Interviewer: The target is a flavin reductase family protein from Acetobacter tropicalis: MTTLTSDAFRHAMSHFATGVAVVTARGEDGEQGATISALSSVSLDPLMLLICLNRKSSTCRAIEQSGRFGVSILRQSQGAVALHFAGPAKDKQFDDYCVRQEDGLFFVCDALVQIGVEVV

The starting nanobody, numbered sequentially, is: QVQLQESGGGLVAAGGSLRLSCAASGNLSSLRLVGWYRQAPGKERELVASITSRRYTRYADSVKGRFTISRDNAKNTVYLAMASLKPEDTAVYYCAASLYAIWAVNGDEQGLYQYWGQGTQVTVSS

Structure prediction before any mutation:
């Protein structure tokens, strides 16, 4: 049982292999979110995730401000959600697509996997 | 290897209070996520509360407002202060820790923890 954490994480990530995720964060300017296609499990020991965001994006800024973000790995059926969060920030309707946690993180409803991350 | 040792369990009357302690054998600041789990007889083990190294906290709905998780890095200890205890809180309470501040909101979050204590019994009498 000593490797179940790494194996469980590796198993979940193996289903993501060419999928899409939405990264979400709350910053000084409110809720932000962006579709990404560059999510990778970089390492199993230590556990490491790679995400790539435009440095000028409002989502990247919110992550820098709050130190925390959510990752929602989408189901194959959620292509419309992926397109929504790839679009302009003013069109993002978080109440219609997301569930909020009391700790300030929020995630895409019904996503395959919902992961919270604290930035080191 | 990090070892976790729980203490502070026992028998308490309904409405009473207890404080559980989880002492870590290593540097607690390297344990970026620490959680308290509980398992009642015949039930699955469930998250009670968790805290990150930057002190962001999460609580199960059933304990919000009654339980408080905290960490003291100088003492290498994480605490669970339990107030207004109910018979339904009767369980073995386990401390768990991860080197990573990554958690799962849906799914098997327990699998993300590398270290587990042996548990301490809390019994709340009616």
């Amino acid at each position: 049982m000593t490797t179940l954490t790494s194996d469980a994480f590796r198993h979940a990530m193996s289903h993501f292999a060419t999928g899409v995720a939405v990264v979400t964060a709350r910053g000084e300017d409110g809720e932000q979110g962006a579709t990404i296609s560059a999510l990778s499990s970089v390492s199993l020991d230590p556990l490491m995730l790679l995400i790539c965001l435009n440095r000028k994006s409002s989502t990247c800024r919110a992550i820098e401000q709050s130190g925390r973000f959510g990752v929602s790995i989408l189901r194959q059926s959620q292509g419309a959600v992926a397109l929504h969060f790839a679009g302009p920030a003013k069109d993002k309707q978080f109440d219609d697509y997301c569930v909020r946690q009391e700790d300030g993180l929020f995630f895409v409803c019904d996503a395959l996997v919902q992961i919270g991350v604290e930035v080191v | 290897q990090v070892q976790l040792q729980e203490s502070g369990g026992g028998l308490v009357a309904a409405g009473g209070s207890l404080r559980l302690s989880c002492a870590a054998s290593g540097n607690l600041s390297s344990l970026r996520l620490v959680g308290w789990y509980r398992q009642a007889p015949g039930k699955e083990r469930e998250l009670v509360a968790s805290i990150t190294s930057r002190r962001y906290t999460r609580y199960a709905d059933s304990v919000k407002g009654r339980f408080t998780i905290s960490r003291d890095n100088a003492k290498n200890t994480v605490y669970l202060a339990m107030a207004s205890l109910k018979p339904e809180d009767t369980a073995v309470y386990y401390c768990a820790a991860s080197l990573y501040a990554i958690w799962a909101v849906n799914g098997d979050e327990q699998g993300l923890y590398q270290y587990w204590g042996q548990g301490t019994q809390v019994t709340v009498s009616s």

Designer: All structures and binding effects here are computed, and none has been tested experimentally.

Interviewer: The first mutant changes the binder's tyrosine 113 to threonine, in CDR3. The tyrosine has no steady target contact. What happens?

Designer: It ranks lower than the starting design, which we keep, and gives no reliable pose. Direct contacts don't explain that; the ring may support the loop's shape.

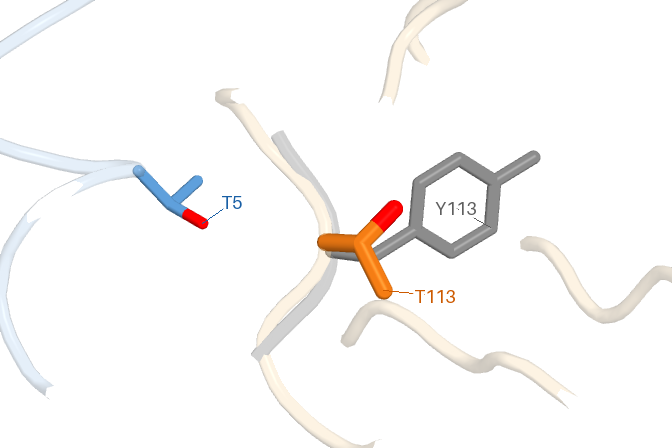
Tyrosine 113 to threonine on the earlier pose near target Thr5, with the old side chain gray, the new orange and target residues blue. The close-ups each come from a single predicted structure, whose polar contacts are dashed; the description keeps to bonds found in a majority of the models.

Interviewer: How about leucine 112 to glycine? This CDR3 leucine rests against the target's Phe9.

Designer: The mutation is predicted to be neutral and isn't kept. Glycine only grazes target Pro46 and Leu47. Binder Tyr100 and Val105 gain contacts while binder Lys64 loses one, so the changes may balance out.

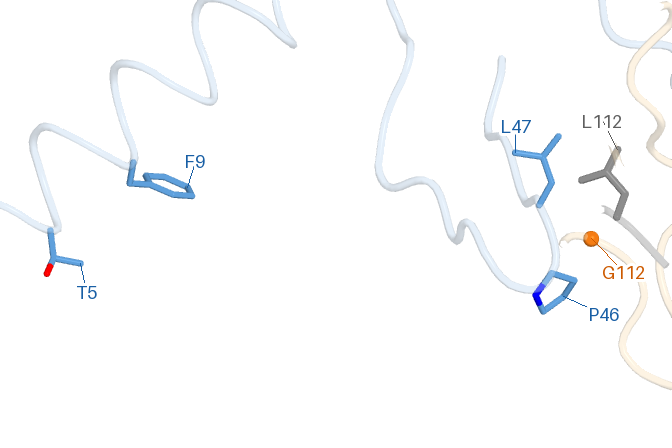
Leucine 112 to glycine, with target Thr5, Phe9, Pro46 and Leu47.

Interviewer: And isoleucine 102 to glycine, where CDR3 meets the target's Val117?

Designer: Computed binding goes down sharply, and no pose is trustworthy. Glycine probably both removes a hydrophobic contact and loosens a stretch of loop that pairs with a target strand.

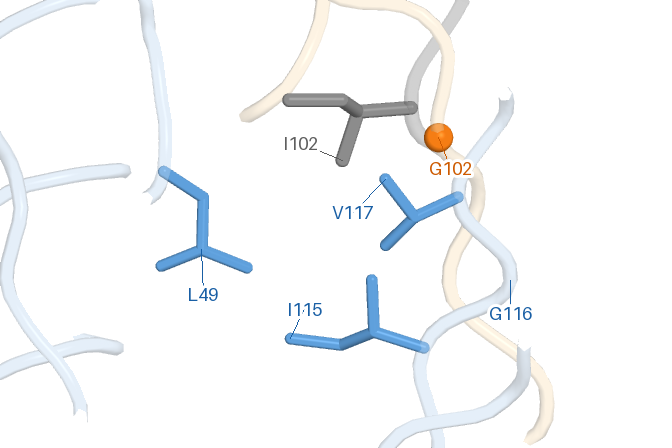
Isoleucine 102 to glycine, with target Leu49, Ile115, Gly116 and Val117.

Interviewer: In CDR2, Thr52 lies against the target's Glu118 and hydrogen-bonds to it. What does threonine 52 to valine do?

Designer: That mutant is expected to be a much weaker binder, and it can't be placed confidently. Valine has nearly the same shape but no hydroxyl, which suggests the glutamate needs a polar partner here.

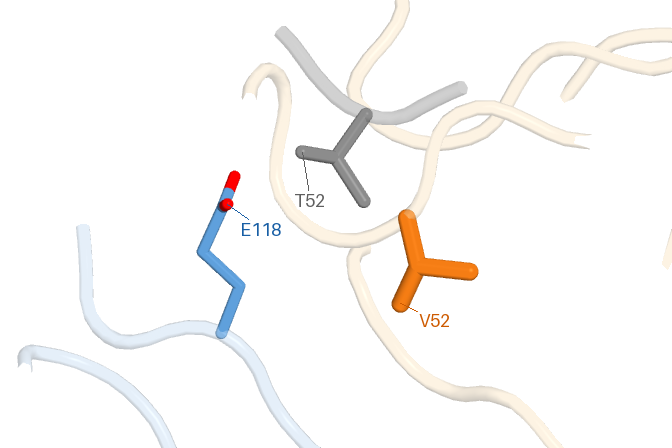
Threonine 52 to valine on the earlier pose, with target Glu118.

Interviewer: Next is arginine 32 to asparagine, in CDR1. The arginine leans on the target's Val120.

Designer: It ranks about the same, so the starting design stays. Asparagine still touches Val120, though the pose shifts and binder Lys64 and Tyr100 each lose a contact. The positive charge appears dispensable.

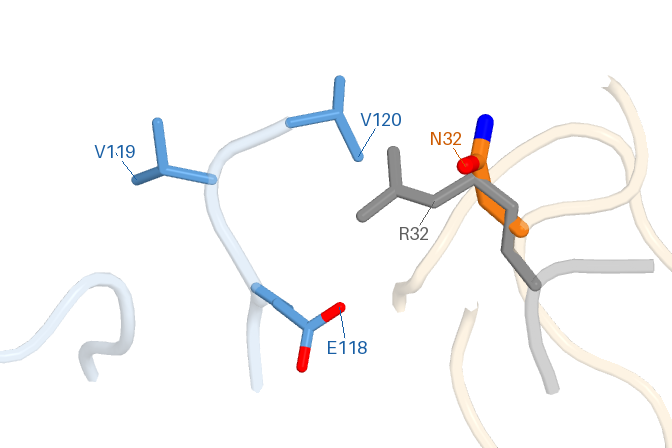
Arginine 32 to asparagine, with target Glu118, Val119 and Val120.

Interviewer: What about tyrosine 56 to leucine? This CDR2 tyrosine contacts target Arg68 and Glu118 and hydrogen-bonds to the backbone of target Ser66.

Designer: The mutation is predicted to boost binding, and this becomes the working design. Leucine sits against target Arg68 and Asp103. The hydrogen bond goes, as does binder Lys64's packing with target Glu102, so the likely advantage is a better fit for a compact aliphatic side chain.

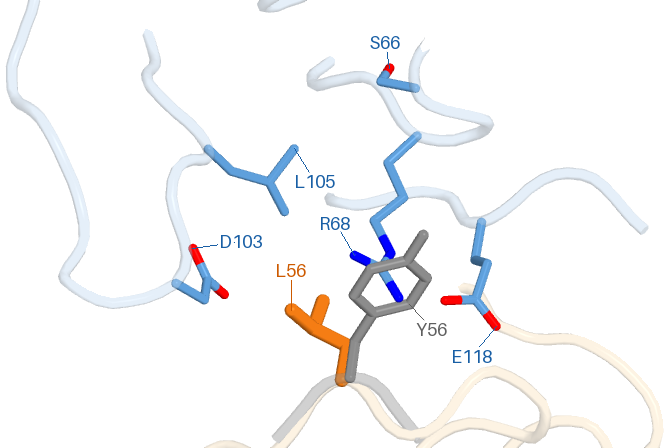
Tyrosine 56 to leucine, with target Ser66, Arg68, Asp103, Leu105 and Glu118.

Interviewer: Binder Leu112 now just brushes the target's Leu47. How does leucine 112 to glutamate fare?

Designer: It ranks below the working design. The pose moves, and glutamate contacts Leu47 and hydrogen-bonds to the backbone of target Ser6. Binder Ser53 gains a hydrogen bond to target Glu118, but binder Trp103 loses contact with it. Since glycine is tolerated, the trouble may be a charge beside a nonpolar surface.

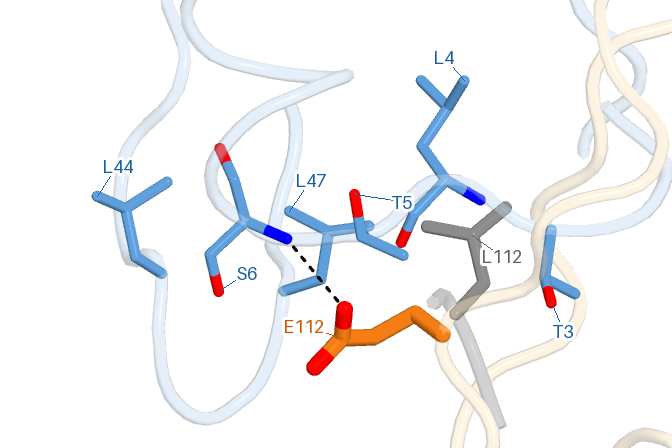
Leucine 112 to glutamate, with the old binder on the new pose, near target Thr5, Ser6 and Leu47.

Interviewer: Suppose we combine leucine 56 to phenylalanine with alanine 101 to phenylalanine. The leucine touches target Arg68 and Asp103; the CDR3 alanine nestles against target Glu118, with a hydrogen bond between their backbones.

Designer: The pair is predicted to be strongly deleterious, and no dependable pose emerges. A ring could crowd the backbone pairing at 101 or fit poorly at 56, but this mutant can't separate the two.

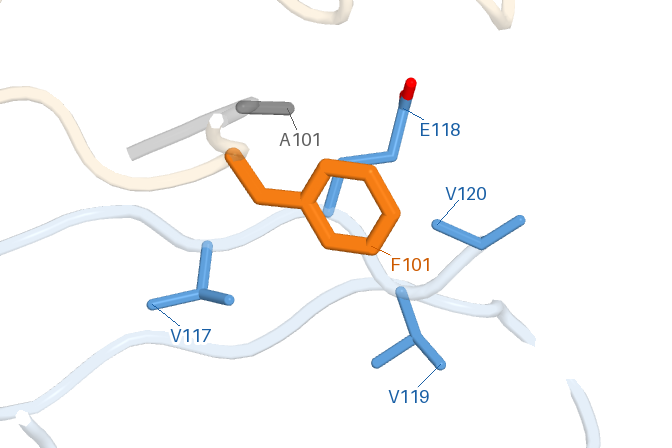
Alanine 101 to phenylalanine on the earlier pose, with target Val117 through Val120.

Interviewer: Then glycine 107 to lysine, at a CDR3 position with no consistent target contact?

Designer: Computed binding goes up, and the lysine joins the working design. It lies against target Val113, and binder Lys64 regains its contact with target Glu102. The lysine's hydrocarbon stem probably covers the valine, and replacing glycine may also steady the loop.

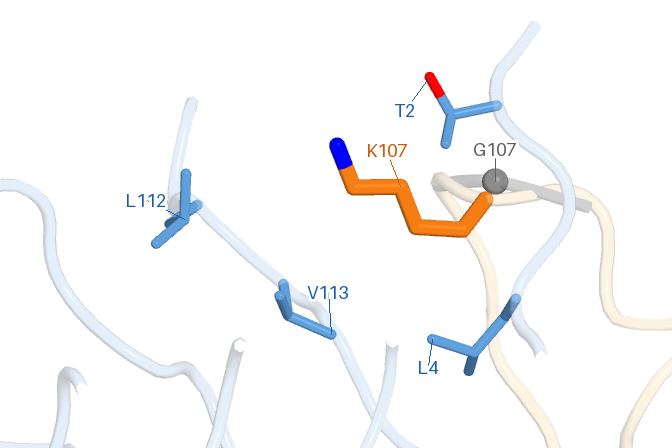
Glycine 107 to lysine, with the old binder on the new pose, near target Thr2, Leu4, Leu112 and Val113.

Interviewer: Take tyrosine 100 to valine with alanine 104 to phenylalanine, both in CDR3. The tyrosine covers target Pro46 and Leu47, while the alanine hardly reaches target Leu4 and Gln114.

Designer: This mutant ranks higher, and both mutations are carried forward. Valine keeps the Leu47 contact, phenylalanine reaches target Ala12, Val113 and Ile115, and binder Val105 adds contact with Gln114. Filling that hydrophobic patch is a plausible explanation, though neither mutation is assessed alone.

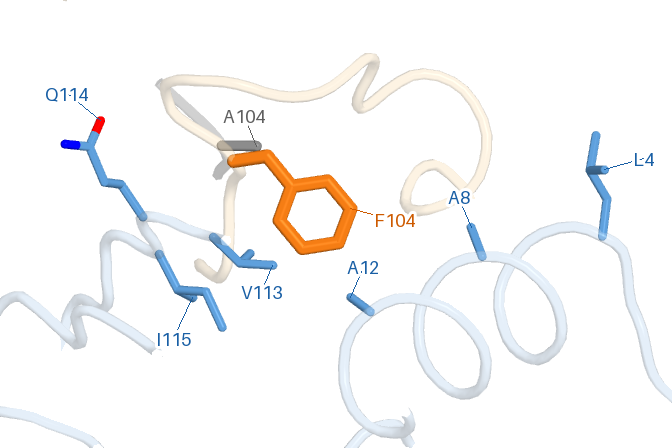
Alanine 104 to phenylalanine, with target Leu4, Ala8, Ala12, Val113, Gln114 and Ile115.

Interviewer: In this new setting, what comes of reverting leucine 56 to tyrosine? The leucine still meets target Arg68 and Asp103.

Designer: The reversion is predicted to diminish binding, so leucine stays. Tyrosine keeps both contacts and adds target Leu105, and binder Lys107 gains a hydrogen bond. However, binder Arg54 loses its hydrogen bonds with target Ser66, Gly67 and Arg68. The larger ring may disturb that neighbor.

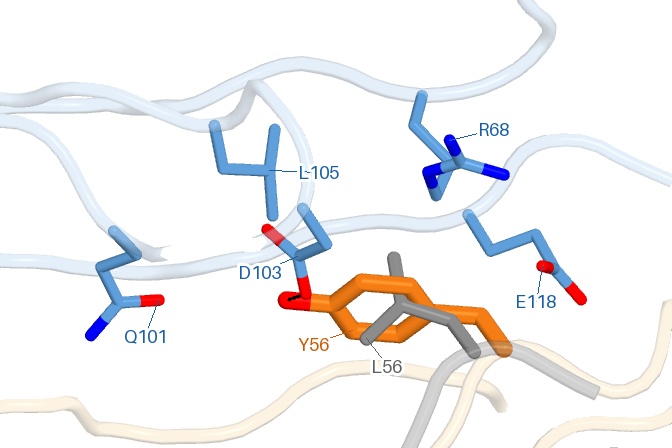
Leucine 56 to tyrosine, with target Arg68, Gln101, Asp103, Leu105 and Glu118.

Interviewer: And threonine 52 to serine together with tyrosine 113 to leucine? The threonine both packs and hydrogen-bonds with target Glu118, and the tyrosine's backbone now bonds to target Thr5.

Designer: We expect a weaker binder and keep neither. Serine preserves the hydrogen bond but not the packing, and leucine makes no lasting target contact. Either loss could be responsible.

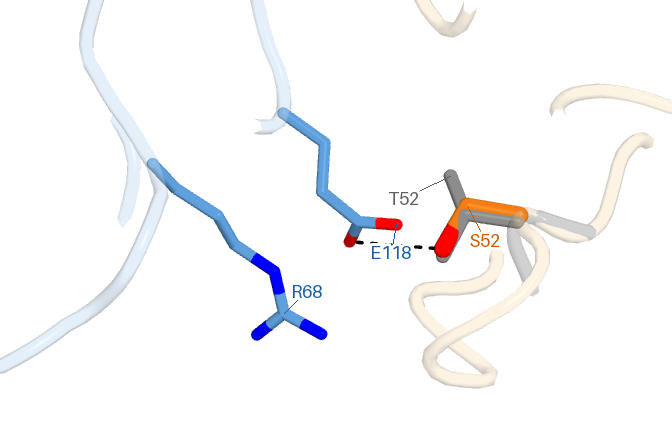
Threonine 52 to serine, with target Arg68 and Glu118.

Interviewer: What if we change leucine 56 to proline, at that contact with target Arg68 and Asp103?

Designer: It ranks lower. Proline retains only Arg68, and although binder Ser53 gains a hydrogen bond to target Glu118, binder Arg54 loses the same three bonds as with tyrosine. Leucine's particular shape seems to let this part of CDR2 seat properly.

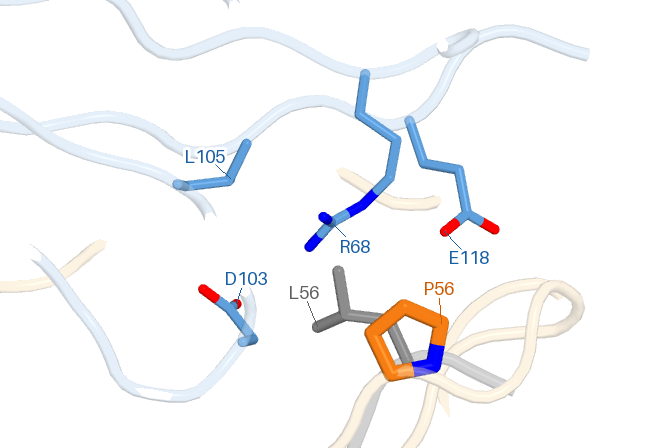
Leucine 56 to proline, with target Arg68, Asp103, Leu105 and Glu118.

Interviewer: How does alanine 101 to phenylalanine do by itself? The alanine still sits against target Glu118, backbone to backbone.

Designer: Computed binding drops steeply, with no credible pose. There is probably no room for a ring where the backbones meet. This mutation could account for the earlier double mutant's result, leaving phenylalanine at 56 unresolved.

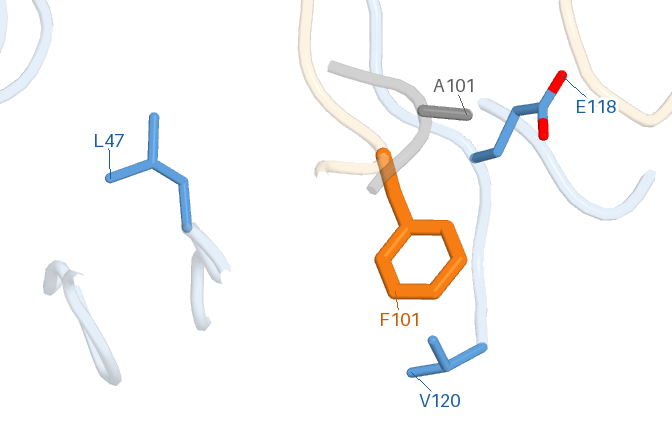
Alanine 101 to phenylalanine, with target Leu47, Glu118 and Val120.

Interviewer: Consider arginine 54 to aspartate with tryptophan 103 to arginine. The CDR2 arginine hydrogen-bonds with target Ser66, Gly67, Arg68 and Glu118, despite Arg68's like charge. The CDR3 tryptophan covers target Leu105 and Gly116 through Glu118, pairing backbones with Gly116.

Designer: This mutant ranks far lower, and its placement is unreliable. Aspartate might suit Arg68, but it is short and could repel Glu118, while arginine at 103 swaps a broad aromatic surface for a charge. Their shares of the loss can't be separated.

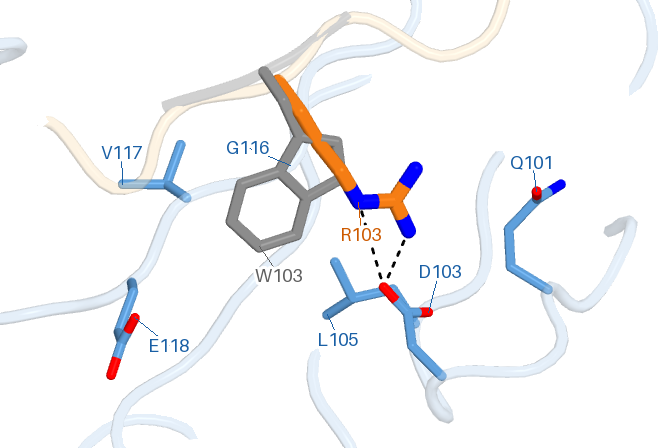
Tryptophan 103 to arginine, with target Gln101, Asp103, Leu105, Gly116, Val117 and Glu118.

Interviewer: What about threonine 52 to histidine, at the residue that touches and hydrogen-bonds to target Glu118?

Designer: It is predicted to be highly deleterious, and no convincing pose is found. Histidine can donate a hydrogen bond, but its ring is probably too bulky. Taken with valine, that suggests both small size and a hydroxyl matter.

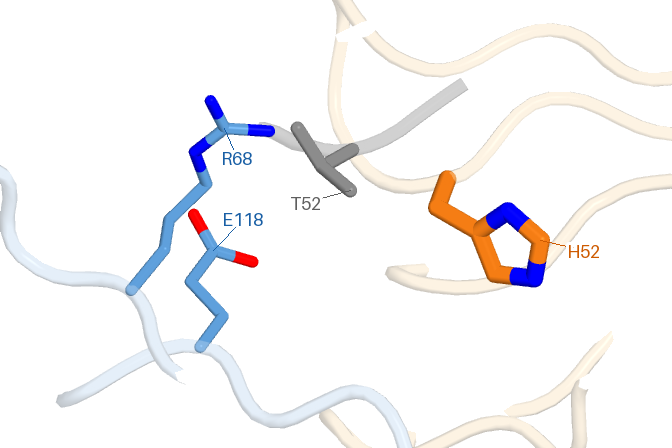
Threonine 52 to histidine, with target Arg68 and Glu118.

Interviewer: Which design comes out best overall?

Designer: The one carrying tyrosine 56 to leucine, tyrosine 100 to valine, alanine 104 to phenylalanine and glycine 107 to lysine. It ranks far above the start, with a confidently predicted interface. Its sequence is: QVQLQESGGGLVAAGGSLRLSCAASGNLSSLRLVGWYRQAPGKERELVASITSRRLTRYADSVKGRFTISRDNAKNTVYLAMASLKPEDTAVYYCAASLVAIWFVNKDEQGLYQYWGQGTQVTVSS

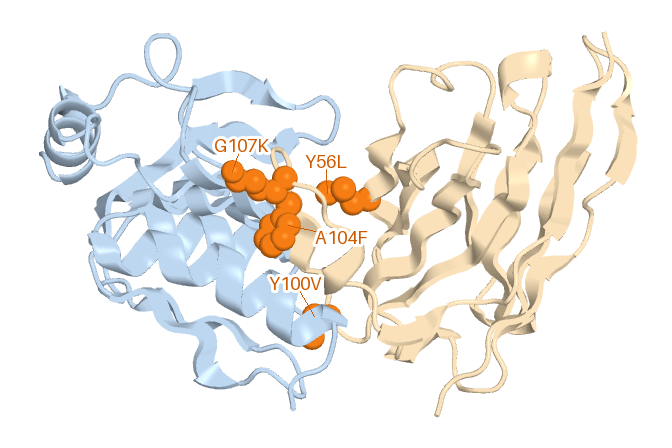
The final complex, with the target pale blue, the binder pale orange and the changed side chains as orange spheres.

Interviewer: So what does this target want from a binder?

Designer: The predictions favor a CDR3 that runs along the target strand from Gln114 to Glu118, pairing backbones through binder Ala101, Trp103 and Val105. They favor a small residue at 101, with hydrophobic ones at 102 and probably 103. Binder Phe104, introduced with Val100, covers the patch at target Ala12, Val113 and Ile115, and Lys107 adds contact with that valine.

In CDR2, they favor threonine at 52 for target Glu118, and leucine at 56 beside an Arg54 that can reach the target backbone. Binder position 32 accepts asparagine and 112 accepts glycine.

The changes to avoid in the binder are valine or histidine at 52, tyrosine or proline at 56, a bulky ring at 101, glycine at 102 and glutamate at 112. Binder Tyr113 also seems worth keeping, despite its sparse contact with the target.